How does a small protein take hold of a surface that is greasy in the middle and charged around the edges? This site offered a strand running through Ile96, Ala97, Leu98 and Val99, hydrophobic neighbours such as Val53, Met55 and Met112, and a rim bearing Glu61, Arg64, Arg101 and Arg155. A binder had to bury the nonpolar groups without stranding the polar ones.

The target was a tail tube protein from Eubacteriales, or possibly one domain of it: MNYGLVGEKLLGATSGGNEFAVAVKTRDVKVDGMKGTVKGLTRIVSTDVTLKVNMLEITAETLRIALMGVVDTTGVDYDIITGKTEILLTDYIDNIALVGRISGSDKPVVIMLKNALSSDGIKFSNKDSSDNILPLVFTASIDPDTPNVSPYEIRFPKIA

We started from a minibinder of 63 residues: SNEEFIEYLEEAIEQFDEDGDYEFVFAINRGDNIIIILQYSNGNYVYITIDEDGNITYQEYKQ

Here is the predicted structure of the unmutated complex.
Amino acid sequence: MNYGLVGEKLLGATSGGNEFAVAVKTRDVKVDGMKGTVKGLTRIVSTDVTLKVNMLEITAETLRIALMGVVDTTGVDYDIITGKTEILLTDYIDNIALVGRISGSDKPVVIMLKNALSSDGIKFSNKDSSDNILPLVFTASIDPDTPNVSPYEIRFPKIA
Amino acid sequence: SNEEFIEYLEEAIEQFDEDGDYEFVFAINRGDNIIIILQYSNGNYVYITIDEDGNITYQEYKQ
């Protein structure tokens, strides 16, 4: 039996240059005597959940998050941010949320990633470094203790 | 918990955007603190930190 083709479906939302994306990759199980894709025999191979944001404030803490690093705040004039040789469980961020308004409701739309890491690092330009917005990419992760729980959720308010 | 995070997020929006004027909100729940960035339509923003005890500190920025 051959594995089927790997497919990808993207679901994204963009607000203010930010991007939420869910990419689902699939394969089809082949069955002798049936031509093409068979209902019920498509399998999910992976689900990749990312949130791209433009961080509006560059601080020691936002740099630590972006680099999965450590911050030494004991100095008088400087905080020192450095990298680590390994990613620790404490580097995972419990939740990251992007919030949007919706007309006709007092409640926002909330897009939430769970167990997130900053996956793309950082880049600075030497021409605009003092006022740079820090573009970050966060990737959500499955909690191994609850492997069937989705690594993201969207809270969409009911419209009365 | 996720519900507590959402409650803090909604409270911050209510406190810091009385006019319904924000363009976006970004929030990070680290477990031991919460960071919320609320940007207004004019480009100004507020950086909000909520500690483990629920104490709020914030700084407003103009573009």

Nothing here was measured: the structures were predicted, and every verdict on binding came from scoring those modelled interfaces.

In the starting model, the binder's first strand paired with the target's backbone from Asp94 to Val99, and its helix lay over the target's Val110, Met112 and Arg155. Each candidate carried a few changes to the binder and was compared with the incumbent, the best design up to that point.

The first candidate combined I6K, I28G and Q39R, and it ranked about the same as the start. The binder's Lys6 put a positive charge near the target's Arg155, while Gly28 gave up the packing against the target's Ile65 and Ile93. Both looked costly, though a new salt bridge from the binder's Glu10 to that arginine, replacing the one from Glu3, may have helped. The start remained the incumbent.

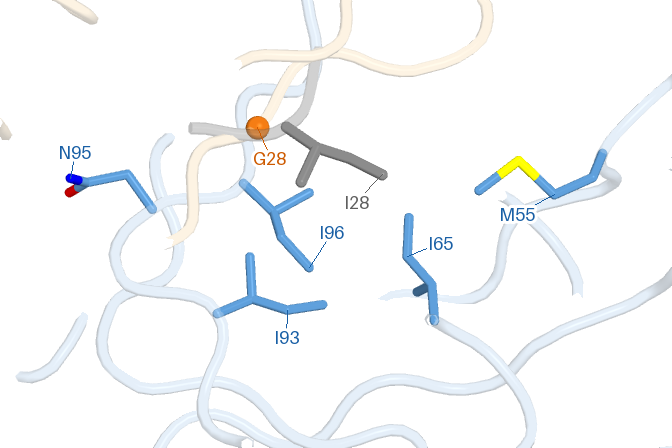
I28G is shown with the old side chain in gray, the new in orange, and target residues including Ile65, Ile93 and Ile96 in blue. Here and below, any dashes link polar atoms that lie close in one sampled model; a bond that most other predictions lack is treated as absent in the text.

D21N with Q39K also left the ranking about where it was. Binder residue 21 only grazed the target's Arg101, whether charged or neutral, and Lys39 traded the target's Leu56 for Met55. Neither position seemed to demand much, and neither change was kept.

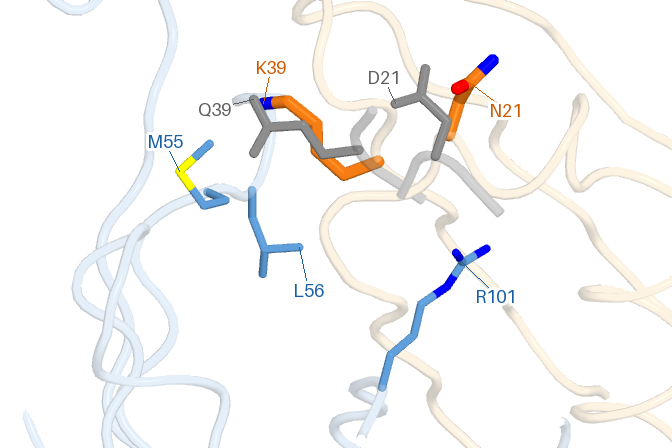
Q39K and D21N appear with the target's Met55, Leu56 and Arg101.

Next came I6H and Y22K, which ranked worse. The binder's His6 actually added contacts, reaching the target's Val110 and Met112 and hydrogen bonding to Arg155. But where the binder's Tyr22 had rested on the target's Arg101 and made a backbone hydrogen bond to it, lysine found no lasting partner. Swapping a ring for a cation beside an arginine was the likelier cost.

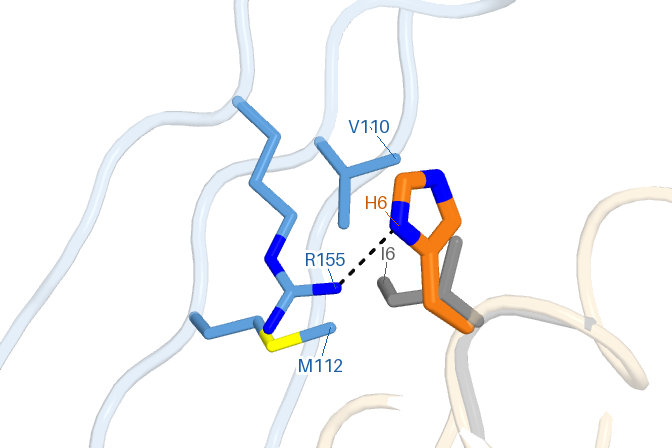
I6H is drawn beside the target's Val110, Met112 and Arg155.

A candidate with I13S and F26W ranked worse too, and no reliable binding pose emerged. The binder's Phe26 had sat among the target's Val53, Met55, Ile96 and Phe138, a hydrophobic pocket for which tryptophan may have been too large. Shrinking the binder's Ile13 could also have weakened its own fold.

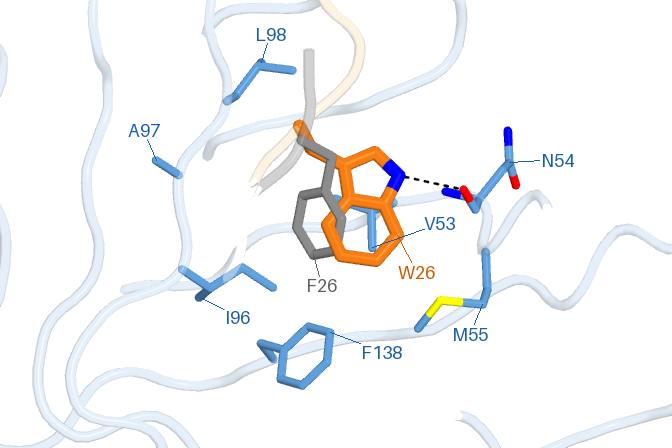
F26W is shown with target residues including Val53, Met55, Ile96 and Phe138.

N2S together with N29Q ranked better. The binder's Ser2 stayed against the target's Met112 but dropped the hydrogen bond to Asn95. Its Gln29 still bonded to that asparagine and preserved the backbone pairing. Just beyond it, the binder's Arg30 and Gly31 gained hydrogen bonds to the target's Thr90 backbone and Asp94, so the end of the strand may have settled more snugly. Both changes went into the new incumbent.

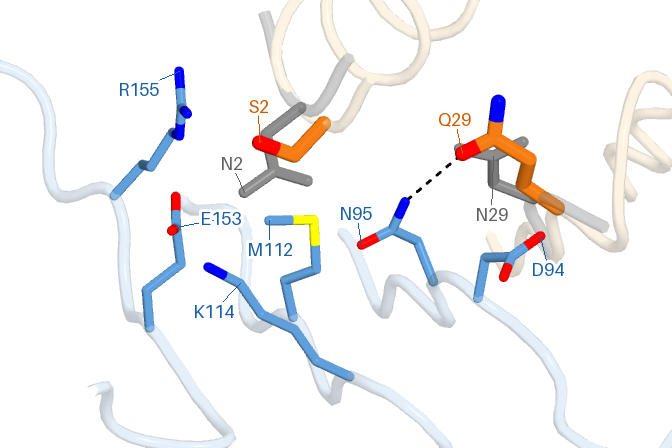
N29Q and N2S are seen near the target's Asp94, Asn95 and Met112.

With R30F and Y61K, the ranking held steady. The binder's Phe30 removed a like charge near the target's Arg64 and spread over Ile65, Asp91, Tyr92 and Ile93, but the recently gained hydrogen bonds disappeared. Its Lys61 replaced a hydrogen bond to the target's Glu57 with a salt bridge. Gains and losses apparently cancelled, and the incumbent stood.

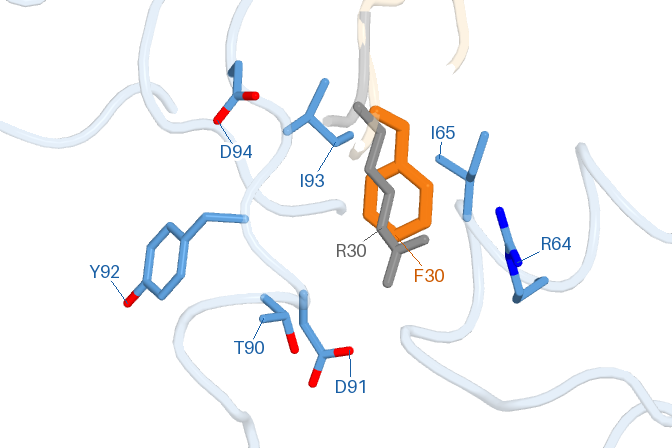
R30F is drawn among target residues including Arg64, Ile65, Asp91 and Ile93.

G20N and I37R made no real difference to the ranking. Binder residue 20 bonded to the target's Arg101 through its backbone, which asparagine could do as well as glycine. The binder's Arg37 left the target's Leu56 for Met55, hydrogen bonding to its backbone, while the binder's Tyr45 lost a similar bond. This looked like an even exchange, and it was not retained.

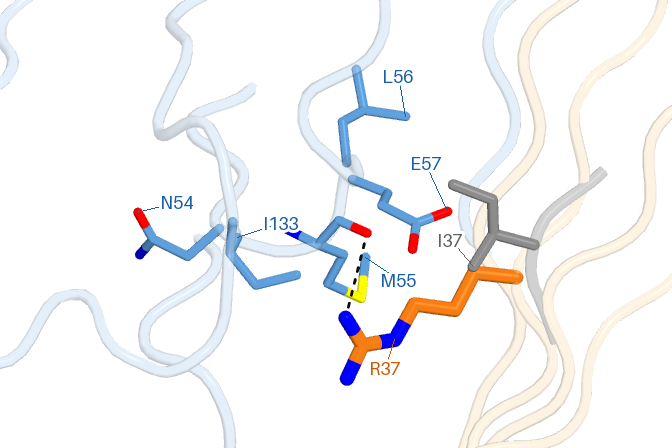
I37R appears beside target residues including Met55 and Leu56.

The combination of E3D, Y22F and F26M ranked level with the incumbent, which stayed. Each change preserved the essential chemistry. The binder's Asp3 still formed a salt bridge with the target's Arg155, and Phe22 lay against the target's Val99, Gly100 and Arg101, suggesting that the tyrosine hydroxyl was dispensable. Met26, flexible and nonpolar, filled much of the pocket, though it missed the target's Phe138.

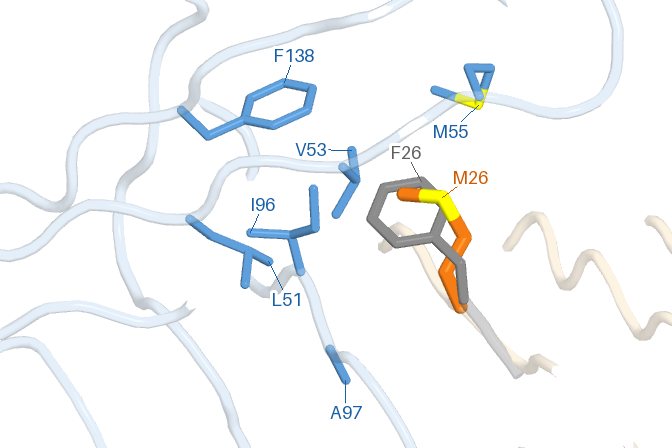
F26M is shown with target residues including Val53, Met55, Ile96 and Phe138.

L9P, F26A and Q39M together ranked far worse, and the complex could not be modelled with confidence. The binder's Leu9 had leaned on the target's Val99 from within the helix, where proline disrupts backbone hydrogen bonding. Alanine at binder position 26 would have left the pocket largely empty. Either could plausibly have done the damage.

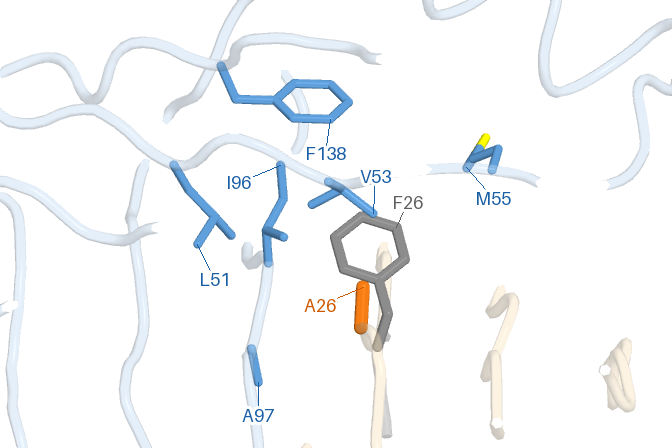
F26A is drawn with target residues including Leu51, Val53, Ile96 and Phe138.

F26V paired with Q29L ranked worse. The binder's Val26 reached only Val53 of the target's pocket, consistent with a need for a longer hydrophobic side chain there. Its Leu29 kept the backbone pairing, but had no amide to hydrogen bond with the target's Asn95. The two losses could not be separated.

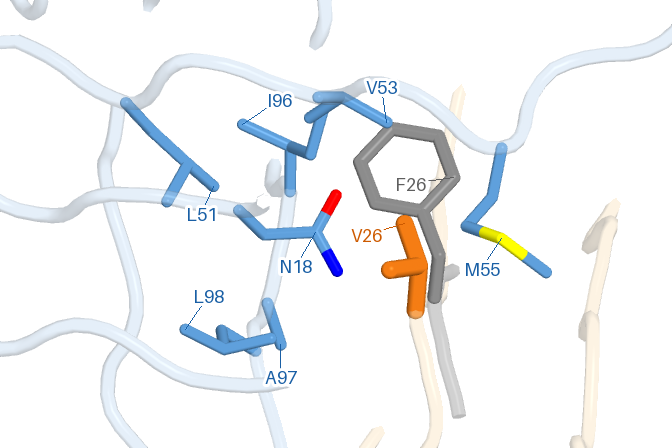
F26V appears with target residues including Val53, Met55 and Ile96.

For R30K and I35L, the ranking was essentially unchanged. The binder's Lys30 gave up the bond to the target's Thr90 backbone and touched Asp91, with its charge still close to Arg64. Binder residue 35 went from brushing the target's Glu61 to making no consistent contact, so little had been at stake. The incumbent kept its place.

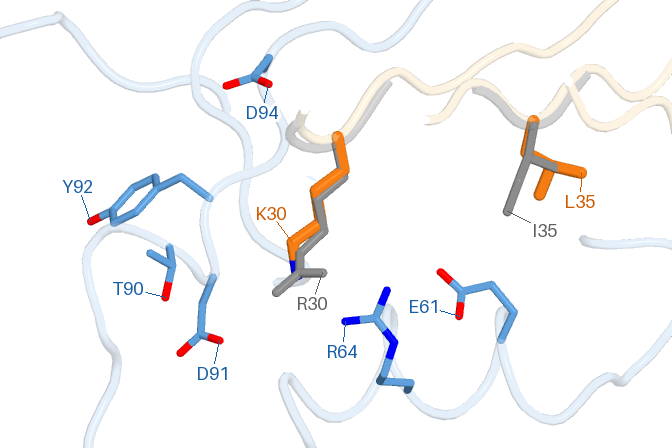
R30K and I35L are shown near the target's Glu61, Arg64, Thr90 and Asp91.

Then came Q29Y and R30W, which ranked far worse and gave no trustworthy pose. These binder positions had hydrogen bonded to the target's Asp94, Asn95 and Thr90. Since phenylalanine had been tolerated at position 30, a ring as such was probably not the trouble. Adjacent bulky rings, or the loss of the glutamine amide, may have upset the strand pairing.

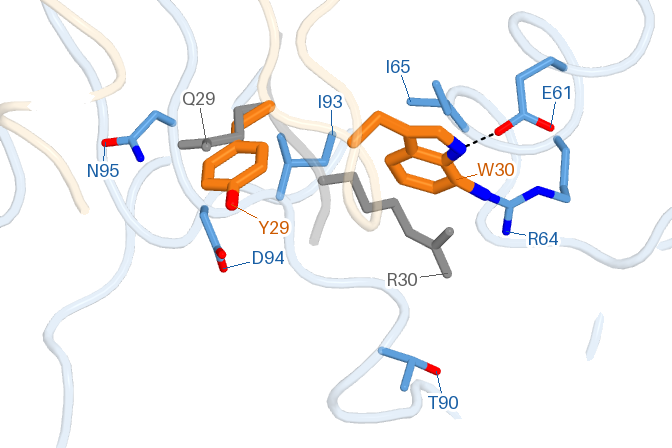
R30W and Q29Y are drawn with target residues including Thr90, Asp94 and Asn95.

Y22H with Y47F ranked worse. The binder's His22 still lay on the target's Arg101, although a smaller, more polar ring may have suited it less. The binder's Tyr47 had rested against the target's Glu57 and Thr59, whereas phenylalanine only skimmed Thr59 and Thr62. The hydroxyl may have helped hold that ring against a polar patch.

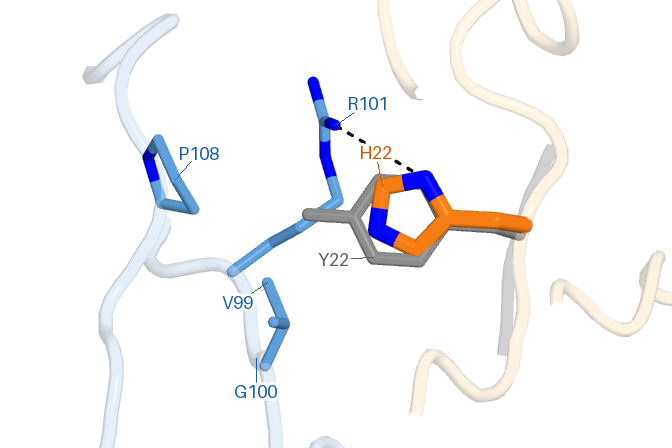
Y22H is seen beside the target's Val99, Gly100, Arg101 and Pro108.

S1R and S41Y produced a tie in the ranking. The binder's first residue hardly met the target's Asn95 in either form, and Tyr41 made only glancing contact with the target's Arg101. Larger side chains seemed to add little this far out, and both were set aside.

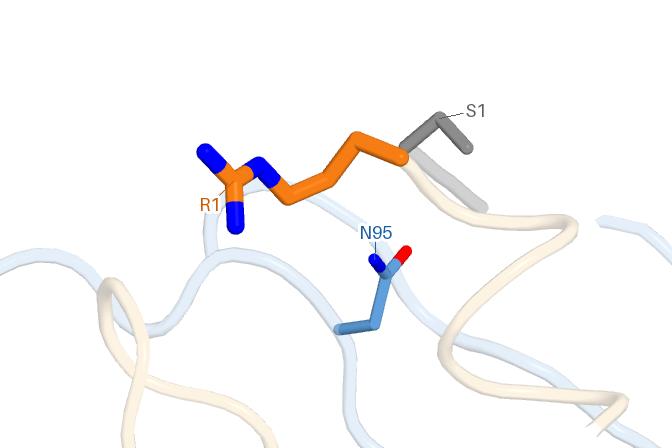
S1R is shown next to the target's Asn95.

The candidate carrying F5P, Y22R and Y45E ranked far worse, with no dependable pose to inspect. Each change removed an aromatic contact: the binder's Phe5 with the target's Asn95, Ala97 and Met112, its Tyr22 with Arg101, and its Tyr45 with Leu56 and Glu57. In their places came a helix breaker and charges matching those of the nearby target residues. Any of these might have contributed.

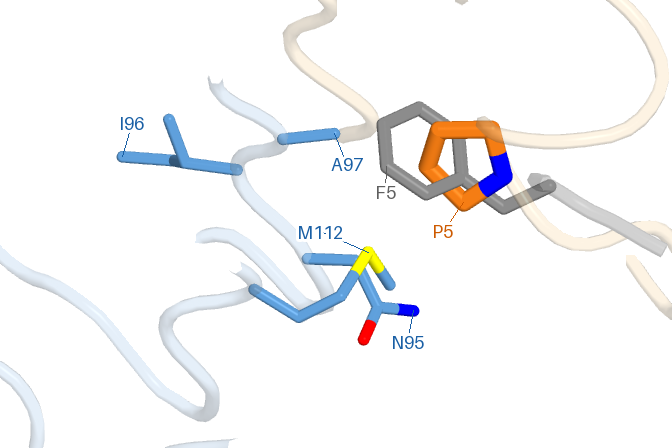
F5P is drawn with the target's Asn95, Ile96, Ala97 and Met112.

I6M and N33Y ranked better. The binder's Met6 extended its packing from the target's Arg155 to Val110 and Met112, and Tyr33 lay against the target's Glu61, where asparagine had made no regular contact. More buried surface was a plausible reason, though histidine at position 6 had reached the same residues in a candidate that ranked worse. The pair was carried forward as the incumbent.

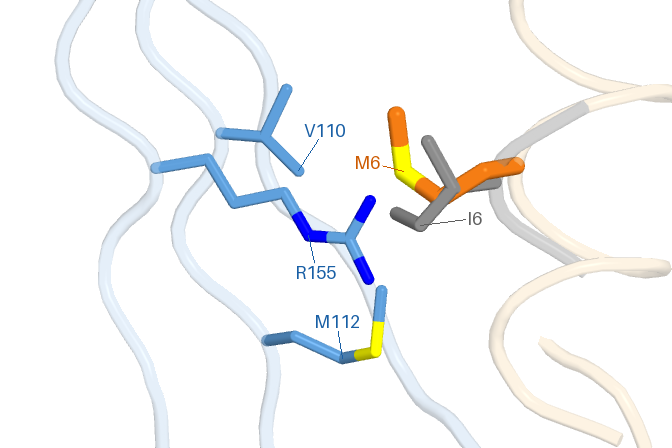
I6M appears against the target's Val110, Met112 and Arg155.

A27V and Y33R ranked far worse than that new incumbent. The binder's Arg33 lost the contact with the target's Glu61, despite its complementary charge. Its Val27 kept the backbone bond to the target's Ala97, but neighbouring Ile28 came away from the target's Ile96, perhaps because the branched valine crowded the strand. The contacts did not fully explain so large a drop.

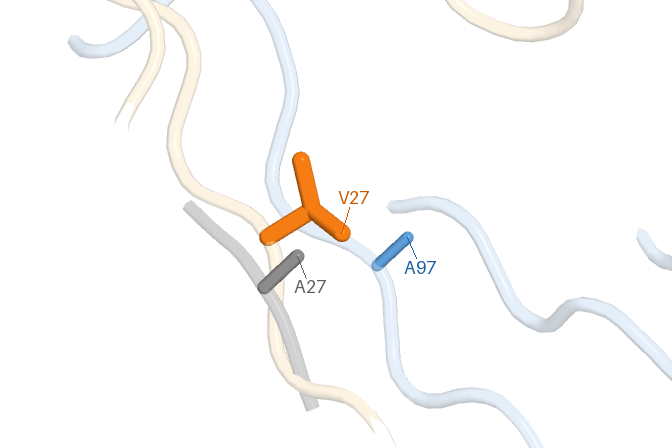
A27V is shown beside the target's Ala97.

S1T, S2T and I13W likewise ranked far worse. Yet the binder's Thr2 packed against the target's Met112, and Trp13 spread across the target's Val99, Gly100, Arg101 and Pro108, with a hydrogen bond to the Asp106 backbone. The contacts offered no explanation here, and a fuller set of them was evidently no guarantee of a better rank.

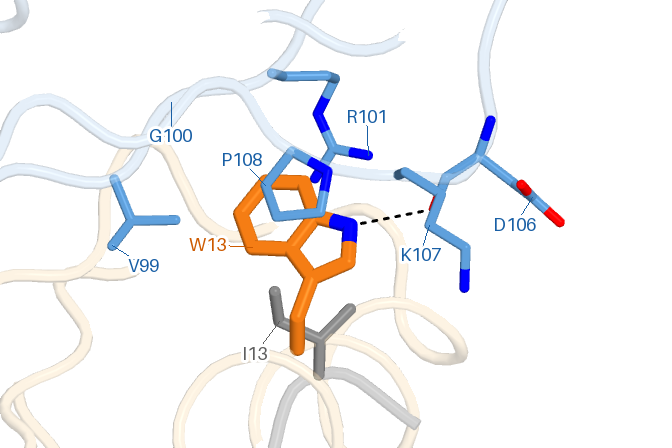
I13W is drawn with target residues including Val99, Arg101, Asp106 and Pro108.

V25I, R30K and E52Y ranked better and were all kept. The binder's Ile25 maintained both backbone pairing and packing with the target's Val99. Its Lys30 formed a salt bridge with the target's Glu61, as arginine had in the incumbent, and packed against Ile65, Asp91 and Ile93. Its Glu52 had sat near that same target glutamate, and tyrosine turned the repulsion into a hydrogen bond and packing. R30K had appeared earlier in a tie, so E52Y was an appealing explanation, but it was never tested alone.

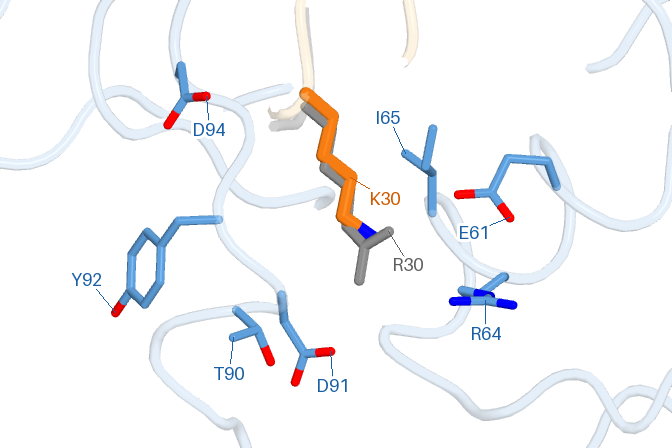
R30K is seen among target residues including Glu61, Arg64, Ile65 and Asp91.

That candidate was the best overall. It carried N2S, I6M, V25I, N29Q, R30K, N33Y and E52Y, ranked far better than the start, and had a confidently predicted interface.

Its sequence was: SSEEFMEYLEEAIEQFDEDGDYEFIFAIQKGDYIIIILQYSNGNYVYITIDYDGNITYQEYKQ

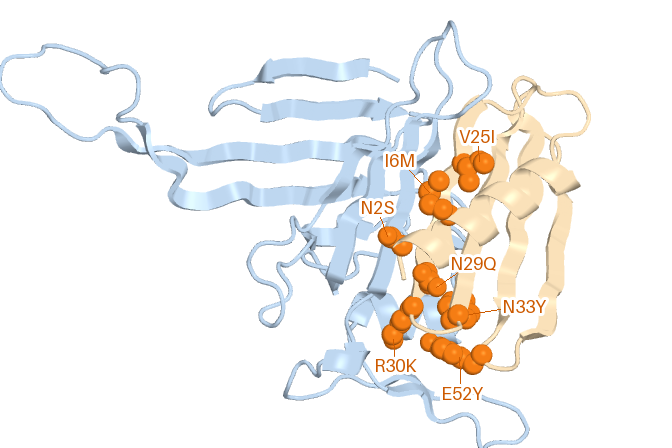
The whole final complex is shown with the target in pale blue, the binder in pale orange, and side chains that differ from the start as orange spheres.

So what did this target want? The predictions favored a binder strand paired through positions 25, 27 and 29 with the target's Val99, Ala97, Asn95 and Asp94. Along that strand they favored valine or isoleucine at 25, alanine at 27, and a glutamine at 29 able to hydrogen bond. Position 26 suited phenylalanine or methionine, filling the pocket by the target's Val53 and Ile96, while candidates with much smaller or larger residues there ranked worse.

On the binder's helix, the favored design laid Phe5, Met6 and Leu9 over the target's nonpolar patch, with an acid at position 3 for the target's Arg155. At the rim, the predictions favored tyrosine or phenylalanine at binder position 22 against the target's Arg101, tyrosine at 47 by its Glu57, and tyrosines at 33 and 52, with Lys30, around its Glu61.

Because the changes always came in groups, the warnings remained inferences. The predictions argued against prolines in the helix, cations at binder position 22, an acid at 52 facing the target's Glu61, and bulky rings crowded at 29 and 30.